The binder covered a patch of very-short-patch-repair endonuclease made of helices and adjoining loops, where nonpolar side chains lay among charged ones.

Target sequence: MSGFNANRVEVVRPGVSRTYAHLRVRRRVVPKDQLVRIGIYPVTSLERTLVDVARDCPLELAVPMLDHALRGQSTTLPALGSAVERCAEVVGTRMVETALELADERRESVAESICAVRFFEHGVVGFVPQVNIFDAEHWLGRVDFCCEEAKVVVEVDGMGKYSLGSGDPGRELEKEKLRESAITAAGYRVVRLTWRQLFRSEPFARIRSVTAERLASI

Starting minibinder, 66 residues: MAFYLIGPEGIFGPDDSDDEIYERLVEVYGSVDAVIKESRDIIEETDSEYTKRNHEYLLELFLERR

This is the structural model for those sequences.
């Protein structure tokens, strides 16, 4: 049975060349306020949407959506698991399982979620999100990702620095340089990624290499 | 098909209008020209077909309104 392509329906909006969603994803969504107004928590259109996205869309869309929903407490992994069990759909179940395994509510931005997907896609292992870094008992900061064994830190620059954020940008930049210097002095290699770099292969190949070299030197 | 766009400040879904997307991304990037430049750079550099299509949509949206 080769129904994989038969489960896709492409609907192209004007000016959009997106790939198509699964037929189930494109069905009319039950109005969200109708589900919530009863105060009962059935499997909602949110869980159905998230499972369908995880089944039919790339991880770089699915994982950020899952992380966001989990972090915002709009759903839970058990509720998502129940939604998967209720789906008769067999095609794409491994993609759903992979997306749910990658999902992590600790990530604080879409950029971090995409970074984690890119780690997975490039075989970069050992990085844990939102790690507190210490020098002895002195707290130095919380970093986006850390491979403690290799003492490698990966920070994803927030896009907020393109907008005029709150506070004094010059002082915030200086504080960040001092924090990074302290983390580096504690023996960590800090790699910073921009939004654009998340979508290139080379930065992740380099992170994998740096991490492997440091593990071999220990 | 459900229509989703990934941006640095979040995800836009099928209920977000092109005007809302435009206004949010100008706010995030600081200018229309900044969005256009970043989108072009990503389209050229990415190894992801989805990411390429995502930013081609954004580029077209912004060029039409420039």

All structures and binding outcomes here were computed, and none was measured. A script chose each variant's swaps and applied them to the template, the best design so far.

Y4→I + I6→R changed two binder residues that touched target L61. Y4 also met target V53 and M65, and I6 met target W195. With these swaps applied, predicted binding fell steeply. No reliable pose emerged, so the new contacts were unknown, though a charge in this nonpolar patch was a plausible liability.

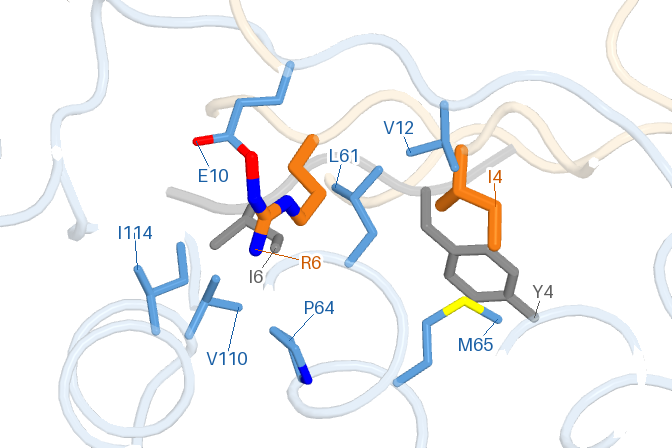
Y4→I + I6→R near target L61, P64 and M65, with old side chains gray, new ones orange and target residues blue. Only one of the repeated predictions is pictured each time, with dashes for its possible hydrogen bonds; some don't hold up in repeat predictions, and the text doesn't count them.

Y50→W + E56→Q replaced a ring lying against target P58, E60 and L61, and a glutamate with no stable partner. Versus the template, this variant was predicted to bind far better, and it became the new template. W50 kept the same neighbors while Q56 stayed free. The larger ring probably covered that surface more fully, although neither swap was tested alone.

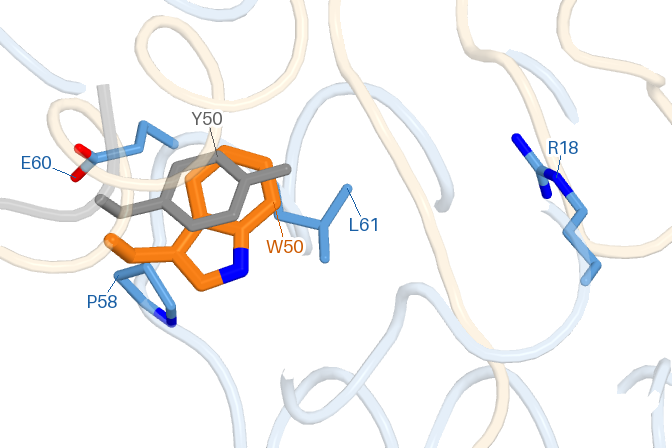
Y50→W beside target P58, E60 and L61.

V28→A + R53→A shortened a valine resting on target M159 and an arginine without steady contact. With both adopted, the target was expected to be held more tightly, and they were carried forward. A28 only grazed M159, and A53 grazed target T19, Y20 and L23. The benefit may have come from a shift that brought binder I6 onto target F199 and let binder E38 hydrogen-bond to the backbone of target R196.

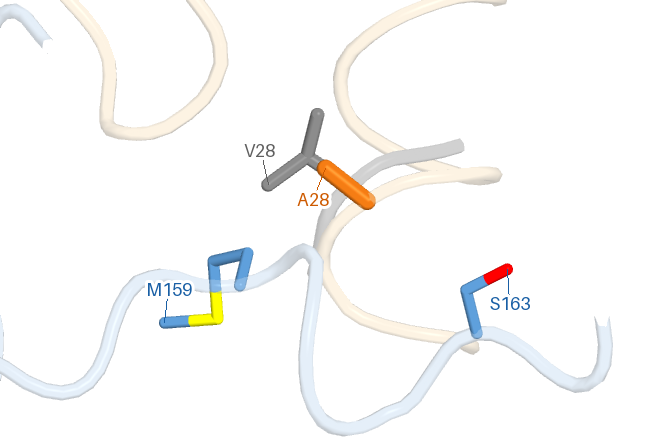
V28→A beside target M159 and S163.

M1→P + A2→G altered the binder's tip, where M1 lay on target R24 and V25, and A2 shared a backbone hydrogen bond with V25. The predicted effect on binding was favorable, and the template took both swaps. The new residues merely brushed R24, and the binder moved, losing its E38 bond to the target backbone. These contacts did not explain the gain.

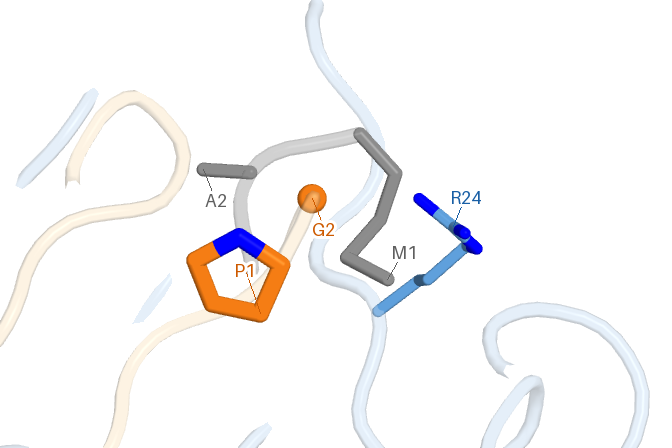
M1→P + A2→G near target R24, with the old binder laid onto the new pose.

In P8→W + S48→T + E60→Y, the proline had sat against target M159 and W195, the serine had hydrogen-bonded to target E60, and the binder's own E60 to target Y20. Once these were applied, computed binding dropped sharply. W8 met target A111, D157, G158 and W195, T48 kept its bond, and Y60 made only glancing contacts. The bulky tryptophan may have forced the accompanying change of pose.

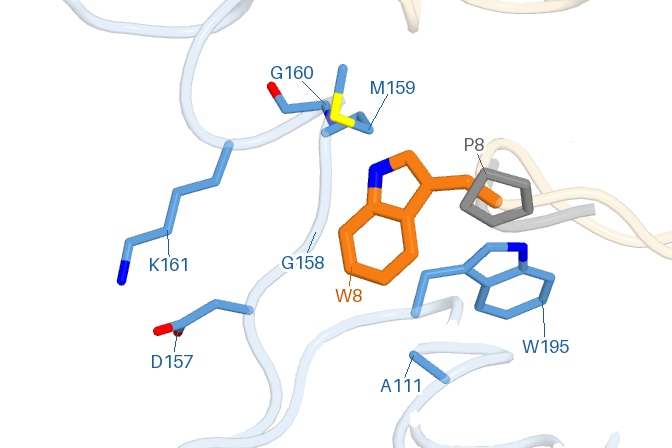
P8→W among target A111, D157, G158, M159 and W195.

D16→T + E60→K removed two binder acids, the first without a steady partner and the second bonded to target Y20. Against the template, predicted binding was about equal, and the swaps were not kept. T16 stayed free and K60 skimmed Y20, suggesting that the hydrogen bond was dispensable.

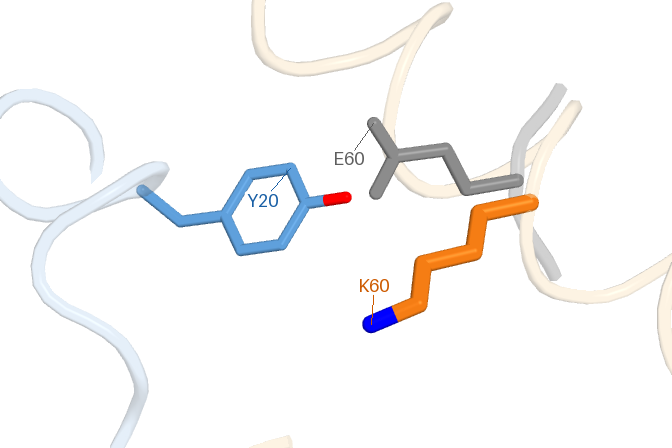
E60→K beside target Y20.

E9→D + D41→M + F62→V changed a glutamate grazing target M159, an aspartate salt-bridged to target R196, and a ring with no lasting contact. Their adoption was predicted to tighten the hold on the target, and this variant became the template. M41 lay against R196 without the bridge, while D9 and V62 had no steady partners. In the shifted pose, binder Y29 gained packing and a hydrogen bond with target W195, binder I6 regained target L61, and binder K37 no longer crowded the like charge of R196. Together these may have outweighed the lost bridge.

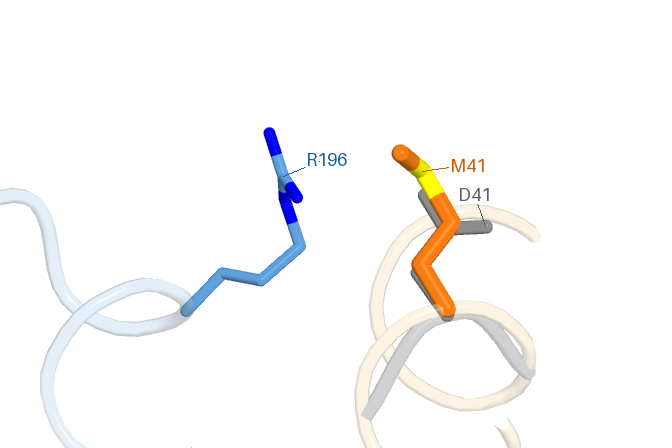
D41→M beside target R196, with the old binder laid onto the new pose.

L5→W + E45→Y replaced a strand leucine with no steady contact and a glutamate salt-bridged to target R196 and R200. For binding to the target, the prediction was unfavorable. W5 found no partner, and Y45 still leaned on R200 but formed neither bridge. Lost charge pairing was the likely cost.

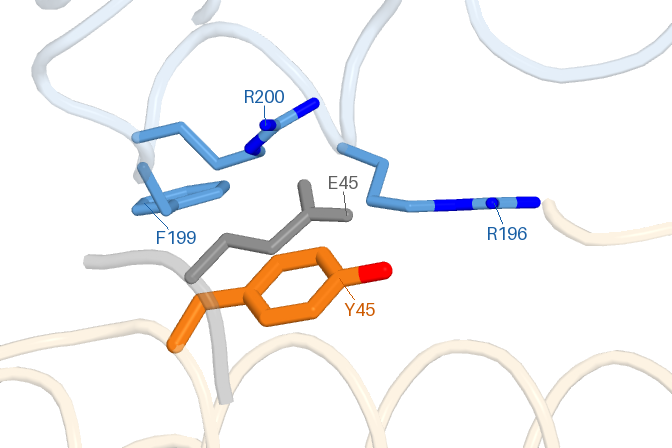
E45→Y near target R196, F199 and R200.

D15→Q + L61→Y changed a loop residue and a third-helix residue of the binder, neither in steady contact. When they were applied, modelled binding went far down. The new residues also lacked partners, but the pose moved, parting binder I6 from target F199 and binder Y29 from target M159 while other contacts formed. An effect on the binder's own fold was possible, but the contacts gave no direct explanation.

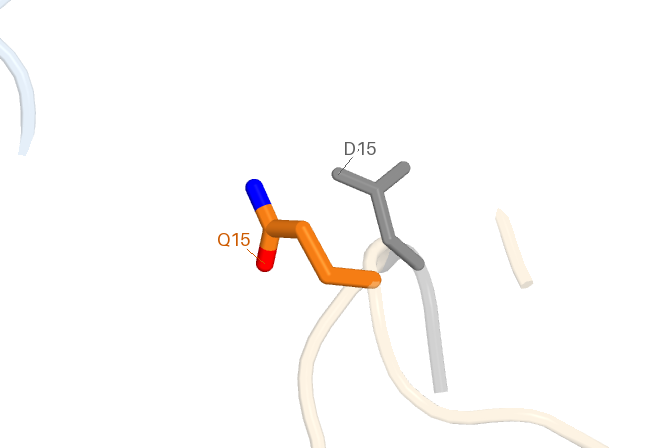
D15→Q, with the old binder laid onto the new pose and no target residue near enough to draw.

Y4→L + Y29→A removed two tyrosines. The first had covered target T49, V53, L61 and M65, and the second had touched target M159 and W195, hydrogen-bonding to the latter. Versus the template, the variant was predicted to bind far worse. L4 kept L61 and M65 and reached target I38, but lost T49 and V53, while A29 only brushed target S163. The smaller side chains probably left both patches poorly covered.

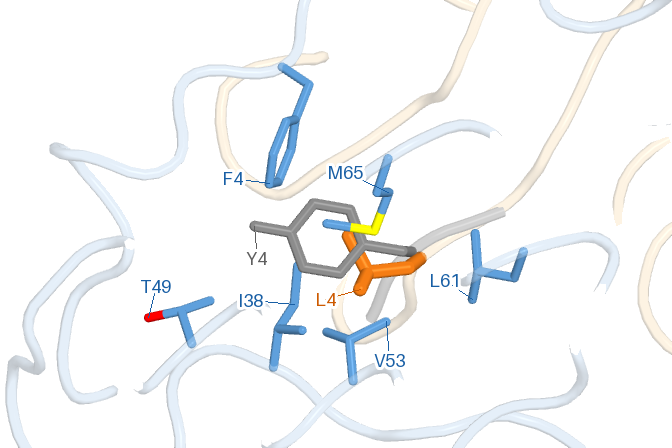
Y4→L among target I38, T49, V53, L61 and M65.

In E27→M + T46→F + E60→S, the first two binder residues had lightly touched target L164 and F199 respectively, and the third had no steady partner. With these adopted, the expected hold on the target was much weaker. F46 pressed against target R118 and F199, M27 was free, and S60 grazed target Y20. The added packing did not explain the loss, though the ring may have strained its loop.

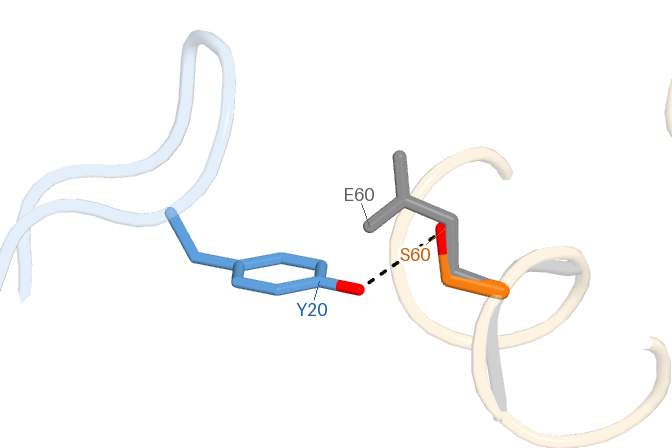
E60→S near target Y20, with the old binder laid onto the new pose.

A53→D + Y57→F altered two third-helix residues that lacked stable contacts. The predicted effect was roughly neutral, and the template stood. D53 met target Y20, H22 and L23, with a hydrogen bond to H22, and F57 met target R13 and Y20. The cost of stripping water from the aspartate may have offset these additions.

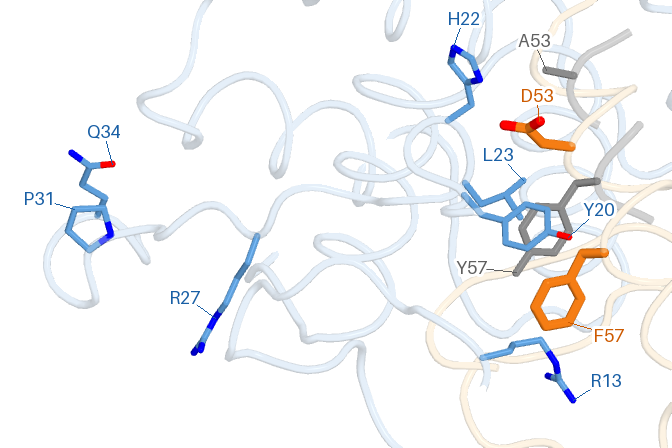
A53→D + Y57→F near target R13, Y20, H22 and L23.

Y29→F + W50→V + L63→E changed the tyrosine on target M159 and W195, the tryptophan on target P58, E60 and L61, and a leucine with no steady contact. Applying them sent predicted binding sharply down. F29 retained only its packing against W195, V50 reached only P58, and E63 stayed free. Losing the hydroxyl, the broad ring or both probably mattered.

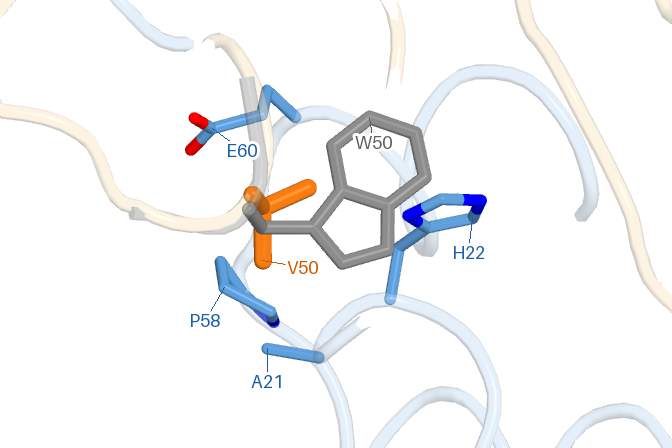
W50→V near target P58 and E60, with the old binder laid onto the new pose.

I6→T + E45→W + L61→H replaced an isoleucine nestled against target L61, I114 and F199, the glutamate bridging target R196 and R200, and a binder leucine without a partner. Had these been adopted, the target would have been held far more weakly, by the prediction. T6 traded F199 for target V110, W45 lay on both arginines without pairing their charges, and H61 hydrogen-bonded to target R13. A polar group in a greasy site and the missing bridges were both plausible causes.

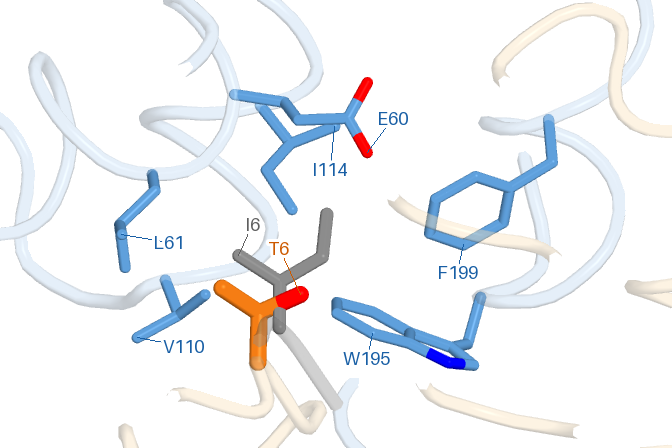
I6→T among target L61, V110, I114 and F199.

E49→P + E60→R replaced two glutamates of the binder's third helix, neither in steady contact. The computed effect on binding was negligible, and neither swap was kept. P49 rested on target H22 and R60 skimmed target Y20, while binder I6 lost target F199, so small gains and losses may have cancelled.

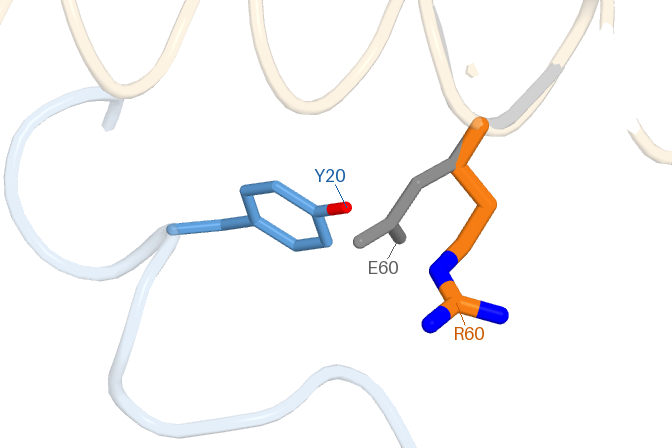
E60→R near target Y20, with the old binder laid onto the new pose.

The best design carried Y50→W + E56→Q, V28→A + R53→A, M1→P + A2→G and E9→D + D41→M + F62→V. It was predicted to bind far better than the start, with a confidently modelled interface.

Final sequence: PGFYLIGPDGIFGPDDSDDEIYERLVEAYGSVDAVIKESRMIIEETDSEWTKANHQYLLELVLERR

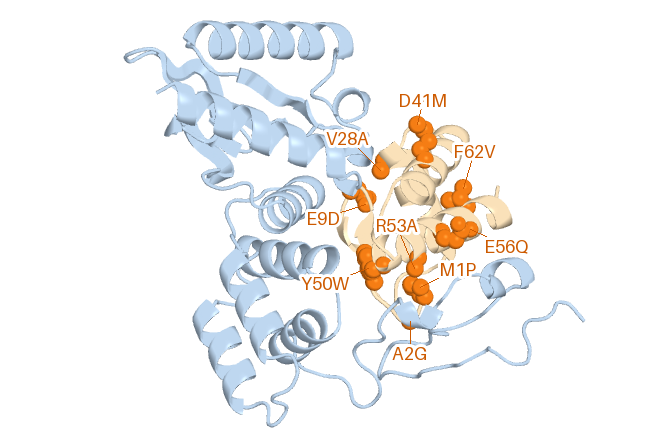
The whole final complex, with the target pale blue, the binder pale orange and side chains that differ from the start as orange spheres.

Because swaps always came in groups, the preferences at single positions remained inferences. The predictions favored broad nonpolar cover around target L61: a tyrosine at binder position 4 reaching target T49, V53 and M65, an isoleucine at 6 reaching target I114 and F199, and a tryptophan at 50 over target P58 and E60. Binder I11 extended that cover to target M65 and V110. Against target M159 and W195, they favored a compact proline at 8 and a hydrogen-bonding tyrosine at 29, with binder I42 and H55 on nearby target F199.

Among the charged sites, the favored design paired binder E38 with target R196 and binder E45 with both R196 and R200, while methionine served at 41. The hydroxyls of binder S48 and T51 bonded to target E60. Extra contacts around target Y20 and H22 brought no clear predicted gain. The predictions went against variants that shrank the rings at binder positions 4, 29 or 50, made 6 polar or charged, put bulky rings at 8 or 46, exchanged the acid at 45 for an aromatic, or replaced the binder's own L61.